Student: The target is a Gag protein from Paramecium, possibly just one domain of it, and the binder is a 71-residue minibinder.

Target: MNIDQGIKQFKGDERQYKTSLLTFDSLTLCPSINNIVEYYQNKDLKSIQLELKQIYQSAQIVNLTAFGTTVSQFIQFFERVNKQEPNYDYQLHNQLRNYFLKVKETRELISQYAGVQLDCTQIDFILQQMLQGQNLNNTVSQPKSFRSNENPTNMQDEKDQYLQAKDNVISQPRKPNEDCCFIS

Starting binder: NKKEEIKELAELIIVIAEMLPGLSKEQIKEKVERASKMLGSEYGISEAKLLKIMYEALEGKSLEEIEKLVQ

Co-folded model of the target and the binder:
């Protein structure tokens, strides 16, 4: 985050820049967490793409260039990667994890600069679920059916762990709402 | 103080209005209502008044016009 460039973009008004960053978090960044998880759970990839495009536009308005780059990379994944590739779901999972990591990092930077504590409980929970699934890639292969055993490889094991991580993210126990990301 | 708060609020309304183009009517309505509630609480101004001002900003009212509406 380039604070000096952000202040210049807001005509030297540092208080307005801080308020704009907090507003971006409250209106766009925080609600996008809940929305993207819900869209992912429903396999609604088109809605994820639309959400990311709005997030990118808003990130540029508040001069969050590094975060915007991560958002742009995720948008480009949908444009470049064929849904029929054998590892598509694994690549989507990695893109989503990288996005949420950058969301957390960005919210921490906003919190530090604006001097306001932002609640990261939900994003931490989502990231823990995704990391646990990825850490399972090194365990014994767990076929869904008896036929799955015919090709036990690292690629097969990694796919099985990814499916478990996807289920963990999908099984998020409490439906998040817009209030979970607001300052109290 | 009061004059500074009015200017700050008007400028923020313009920033919010710049974030909303390209969204569906339903998405715009949700975000405008959330912003009006948040800013009404923070600045002590009627949520209903801010809702109307947000839509004026979306229609392209200038900063100066929004400042007058906030007053």
């Amino acid at each position: 985050m380039n604070i000096d460039q952000g202040i210049k973009q807001f005509k030297g008004d540092e208080r307005q820049y801080k308020t704009s960053l907090l507003t971006f978090d409250s209106l766009t960044l925080c609600p996008s967490i809940n929305n993207i998880v819900e869209y992912y759970q429903n396999k609604d990839l088109k809605s994820i793409q639309l959400e990311l495009k709005q997030i990118y536009q808003s990130a540029q308005i508040v001069n969050l260039t590094a975060f915007g780059t991560t958002v742009s990379q995720f948008i480009q994944f949908f444009e470049r990667v064929n849904k029929q590739e054998p590892n598509y779901d694994y690549q989507l999972h990695n893109q989503l994890r990288n996005y949420f990591l950058k969301v957390k990092e960005t919210r921490e930077l906003i919190s530090q600069y604006a001097g306001v504590q932002l609640d990261c409980t939900q994003i931490d929970f989502i990231l823990q679920q995704m990391l646990q699934g990825q850490n399972l890639n090194n365990t014994v292969s767990q076929p869904k059916s008896f036929r799955s055993n015919e090709n036990p490889t690292n690629m097969q094991d990694e796919k099985d762990q990814y499916l478990q991580a996807k289920d963990n993210v999908i099984s998020q126990p409490r439906k998040p709402n817009e209030d979970c990301c607001f300052i109290s | 103080n009061k004059k500074e708060e009015i200017k700050e609020l008007a400028e923020l309304i313009i920033v919010i209005a710049e974030m909303l183009p390209g969204l569906s009517k339903e998405q715009i309505k949700e975000k405008v209502e959330r912003a009006s509630k948040m800013l009404g609480s923070e600045y002590g101004i009627s949520e209903a008044k801010l809702l109307k001002i947000m839509y004026e900003a979306l229609e392209g009212k200038s900063l100066e016009e929004i400042e007058k509406l906030v007053q």

Where do they meet?

Tutor: On a mostly helical surface that includes the target's R15, Q16, T19, T23, F24, L27, Q54 and I61. All structures and binding changes here come from computer prediction, with nothing measured at the bench. Each mutant is compared with the template, the best design so far.

Student: With E11R+V15I in the binder, is predicted binding tightened or loosened?

Tutor: Loosened, by the look of it. In the first helix, E11 lies against the target's Q16, near the like-charged D13, and V15 touches the target's F10. Arginine might be expected to relieve that repulsion, but the mutant has no reliable placement to explain the loss.

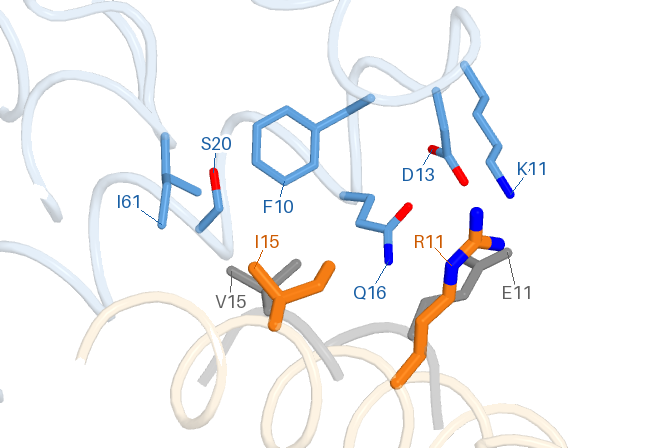
E11R+V15I near the target's F10, D13 and Q16, with old side chains gray, new ones orange and target residues blue. Each close-up shows one of several predicted models, with close polar atoms joined by dashes; the discussion ignores those that don't recur across predictions.

Student: Compared with the template, does L12R+E18S improve binding?

Tutor: No, predicted binding declines, and the pose is uncertain. The binder's L12 rests on the target's T19 and T23, while its E18 only grazes I61. Burying a charge in place of leucine may be costly.

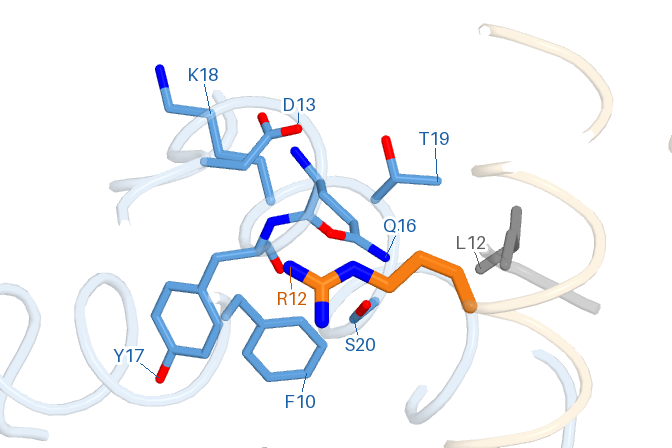
L12R overlaid on the template's pose, near the target's Q16, T19 and S20.

Student: Is binding better after L12W+R34E, or not?

Tutor: It's predicted to be worse, with no dependable pose. Tryptophan may crowd the target's threonines, while glutamate reverses the charge of the binder's R34, which leans on the target's L27 from the second helix.

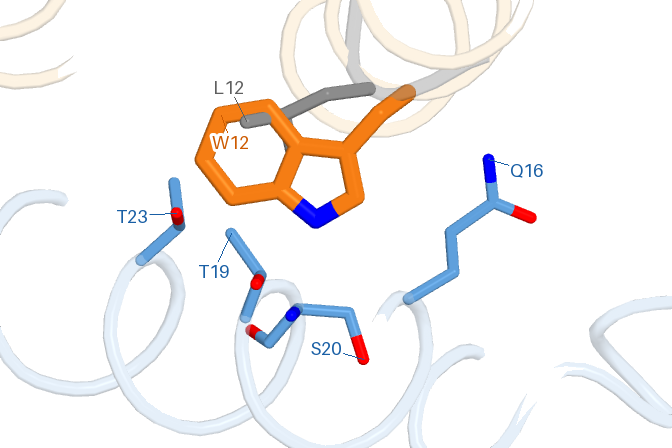
L12W beside the target's T19 and T23.

Student: Does L12A+M38K tighten or loosen binding?

Tutor: The prediction is looser, and the new contacts are unknown. Alanine shortens the binder's reach toward the target's T19 and T23. Lysine puts a charge where the second helix's M38 brushes the target's T23 and S26.

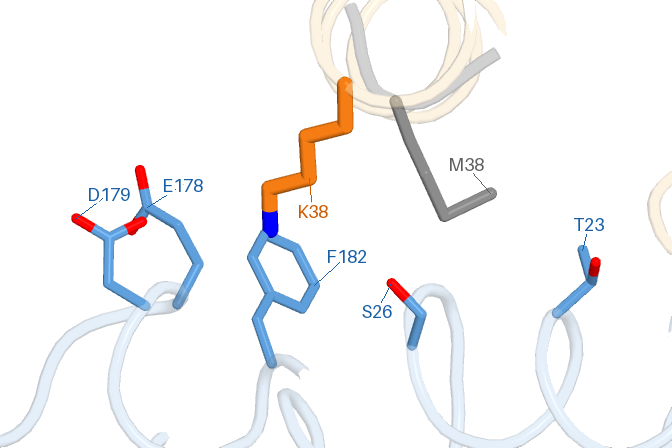
M38K overlaid on the template's pose, near the target's T23 and S26.

Student: Does L12H+R34W improve on the template?

Tutor: No, modelled binding falls, without a clear placement. Charged, bulky, small and polar replacements of the binder's L12 all lose, suggesting that leucine fits well, though each comes with a second change.

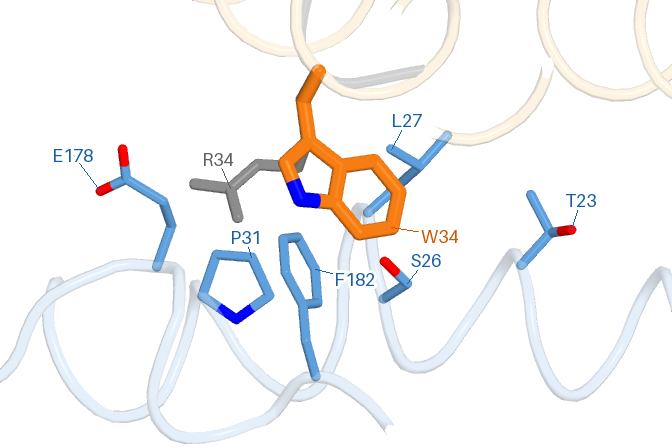
R34W overlaid on the template's pose, near the target's S26, L27 and E178.

Student: Is binding better after E18M+R34I?

Tutor: It's predicted to be about unchanged. Both replacements put hydrophobic side chains where the binder meets hydrophobic target residues, I61 and L27, but the pose is too doubtful to show whether they touch. The template stays.

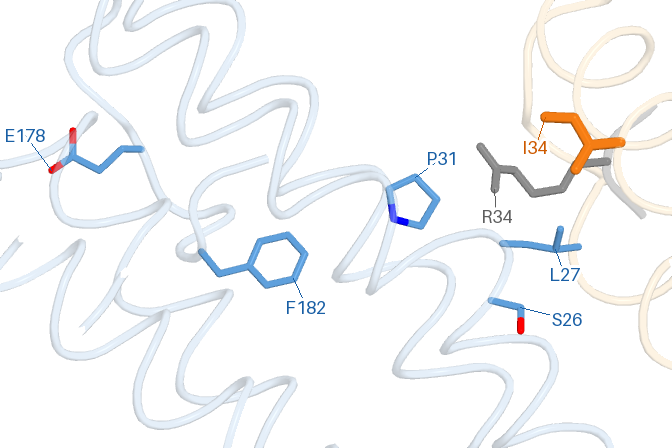
R34I near the target's S26, L27 and E178.

Student: With I16G+R34Q, is binding tighter or looser?

Tutor: Looser, the model suggests, with no settled pose. The binder's I16 sits against the target's T23 and L27. Glycine removes that side chain and may destabilize the first helix, while glutamine shortens another contact partner of L27.

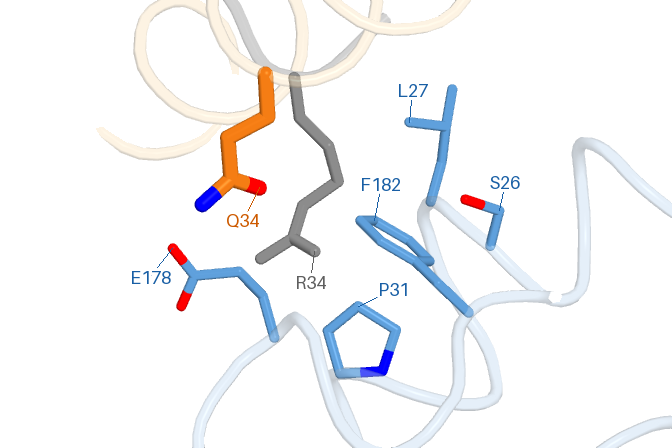
R34Q overlaid on the template's pose, near the target's S26 and L27.

Student: Against the template, is E11A+R34A an improvement?

Tutor: No, expected binding drops, and the placement is unclear. Trimming the side chains that touch the target's Q16 and L27 may cost more than easing repulsion from its D13 gains.

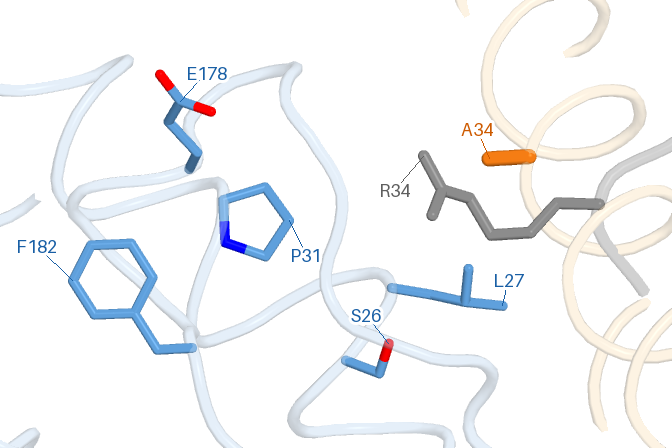
R34A near the target's L27 and E178.

Student: Is binding better with I16Y+M19A, or not?

Tutor: Worse, in the prediction, with no trustworthy pose. The binder's M19 lies on the target's F24 and I61 and makes a backbone hydrogen bond to Q54. Alanine probably leaves that hydrophobic patch uncovered, and tyrosine may be too large beside the target's T23 and L27.

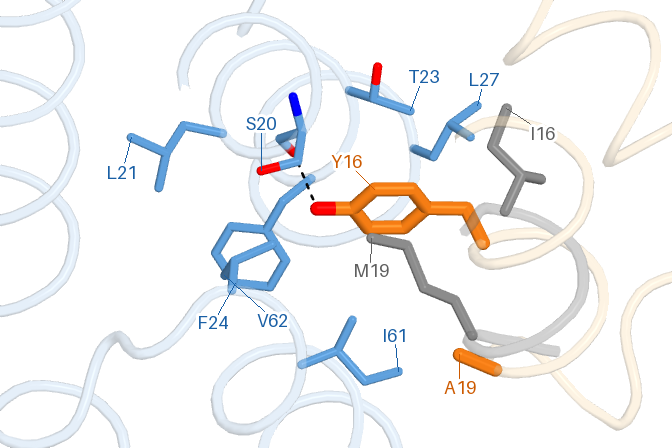
I16Y+M19A near the target's T23, F24, L27 and I61.

Student: Does E18I+A35S tighten binding or loosen it?

Tutor: It loosens predicted binding and leaves the pose in doubt. Isoleucine could suit the target's I61, but serine brings a hydroxyl to where the binder's A35 nestles against the target's nonpolar L27.

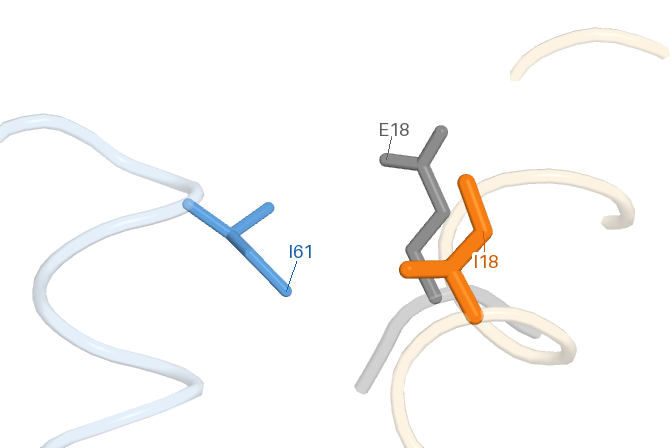
E18I overlaid on the template's pose, beside the target's I61.

Student: Does E8D+E18Q bind better than the template?

Tutor: No, it's predicted to be on a par, in a shifted pose. In the first helix, D8 keeps E8's salt bridge to the target's R15 but loses the packing against it. The binder's Q18 now rests more fully on the target's I61. These may cancel, and the template stays.

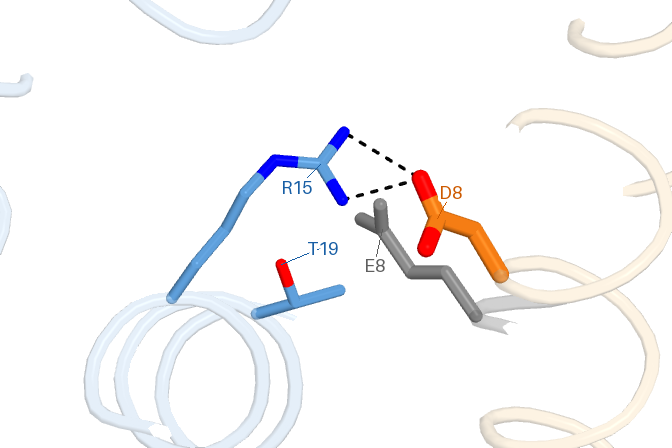
E8D near the target's R15 and T19.

Student: Is binding better after E11M+R34Q?

Tutor: It's modelled as worse, with no firm placement. A third way of removing the binder's negative charge near the target's D13 brings no gain, though the accompanying replacements could mask one.

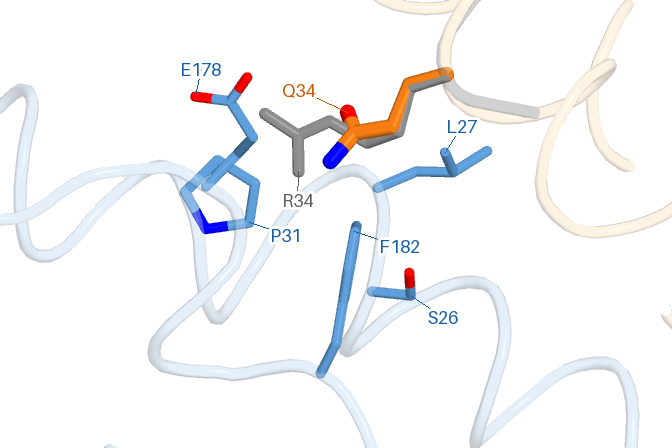
R34Q overlaid on the template's pose, near the target's L27 and E178.

Student: With E18I+R34I, is binding tightened or loosened?

Tutor: Loosened, going by the prediction. Since E18M+R34I holds level, methionine seems to suit binder position 18 better than isoleucine, perhaps because branched isoleucine is less comfortable in a helix. Neither mutant has a pose reliable enough to check.

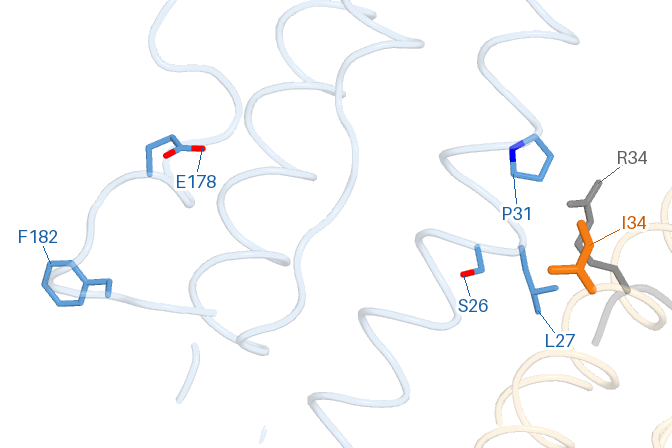
R34I beside the target's S26 and L27.

Student: Relative to the template, does K31N+R34E improve binding?

Tutor: No, computed binding declines, and the pose is unresolved. From the second helix, K31 donates a hydrogen bond to the backbone of the target's L27. Asparagine may be too short for that, and R34's contact with L27 is disturbed too.

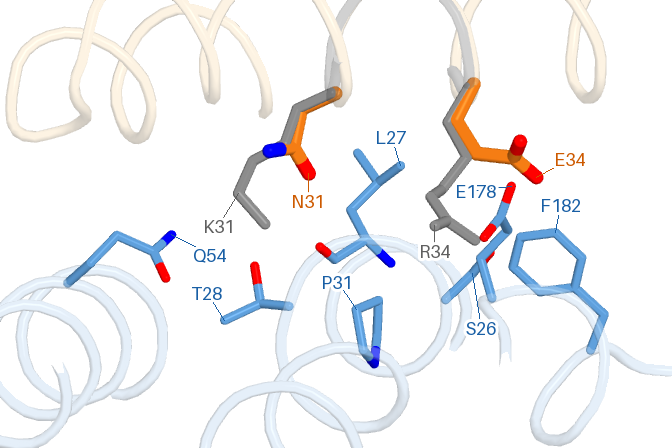
K31N+R34E overlaid on the template's pose, near the target's L27, T28 and E178.

Student: Is binding better after M38L+S41K, or not?

Tutor: Yes, it's predicted to be far better. Where M38 only skims the target's T23 and S26, L38 settles against its L22, a good hydrophobic match. S41 has no lasting contact and K41 just reaches the target's S184, so leucine is the likelier cause, though neither is tested alone.

Elsewhere, the binder's E8, L12 and K31 gain packing against the target's D13, Q16 and L27 respectively, while R34 leaves L27. This mutant becomes the template.

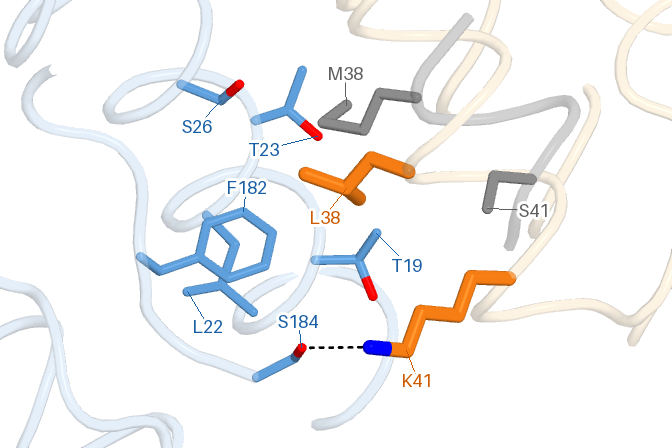
M38L+S41K near the target's L22, T23, S26 and S184.

Student: On that template, does L20R+L39R tighten or loosen binding?

Tutor: It loosens predicted binding greatly, and no convincing pose emerges. The binder's L20 has no consistent target contact and its L39 hardly meets the target's T19, so lost contacts explain little. These leucines may support the binder's own fold, which arginines could disrupt.

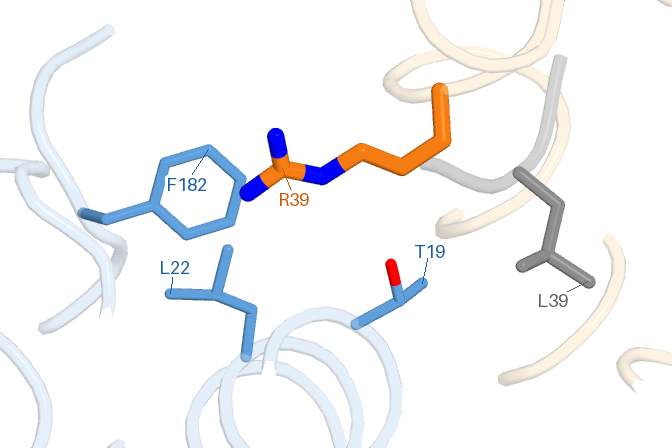
L39R overlaid on the template's pose, near the target's T19, L22 and F182.

Student: Compared with the template, does I16V+E18K improve binding?

Tutor: Yes, predicted binding improves. The smaller V16 only brushes the target's T23 and L27, whereas I16 presses on T23. The binder's position 18 trades a backbone hydrogen bond to the target's Q57 for packing on I61, which lysine's long hydrocarbon stem suits. The binder's M19 also regains the target's F24. Valine may make room for this, but the two effects can't be separated. Both replacements are kept.

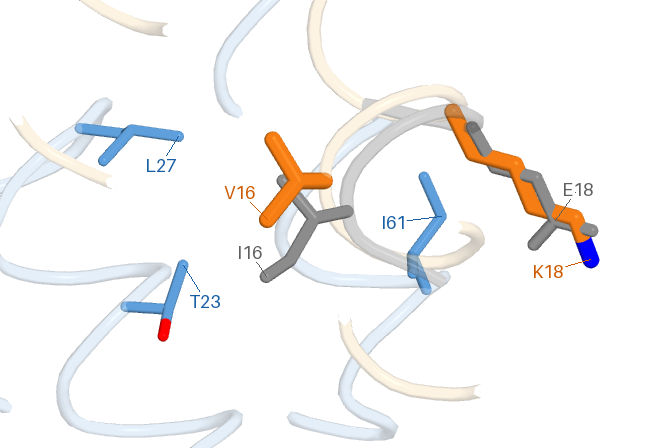
I16V+E18K near the target's T23, L27 and I61.

Student: Which design is best overall?

Tutor: The one carrying I16V+E18K+M38L+S41K. Its interface is confidently modelled, and its predicted binding is far better than the starting binder's.

Final binder: NKKEEIKELAELIIVVAKMLPGLSKEQIKEKVERASKLLGKEYGISEAKLLKIMYEALEGKSLEEIEKLVQ

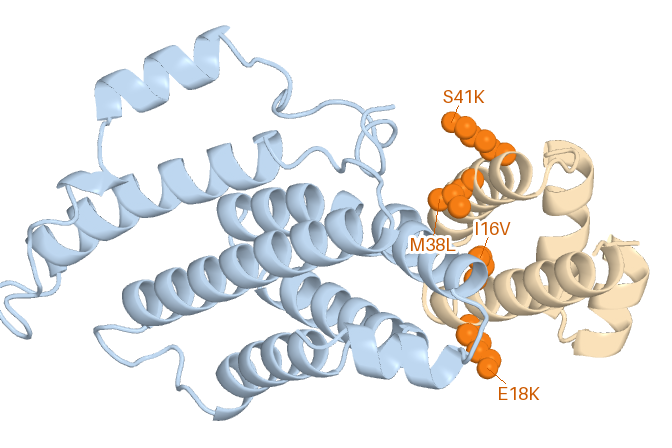
The final complex, with the target pale blue, the binder pale orange and side chains that differ from the start as orange spheres.

Student: So what does this target want from a binder?

Tutor: The predictions favor well-fitted nonpolar contacts from both helices. The binder's L12 covers the target's Q16, T19 and S20, its M19 covers F24, S58 and I61, and its L38 meets L22. A small A35 fits against the target's L27, with the binder's K31 reaching that residue's backbone. The binder's K18 lays a long side chain on I61, and valine suffices at its position 16.

Around these, the binder's acidic E5 and E42 form salt bridges with the target's R15, and its Y43 leans on that arginine. The binder's E11 hydrogen-bonds to the target's Q16, its L23 touches Q54, and its R34 lies against E178.

The predictions argue against replacing the binder's L12, stripping the side chains at 16 or 19, or putting arginines at 20 and 39, and no mutant that replaces E11 or R34 gains. Because every mutant carries two replacements, each single-position lesson remains an inference.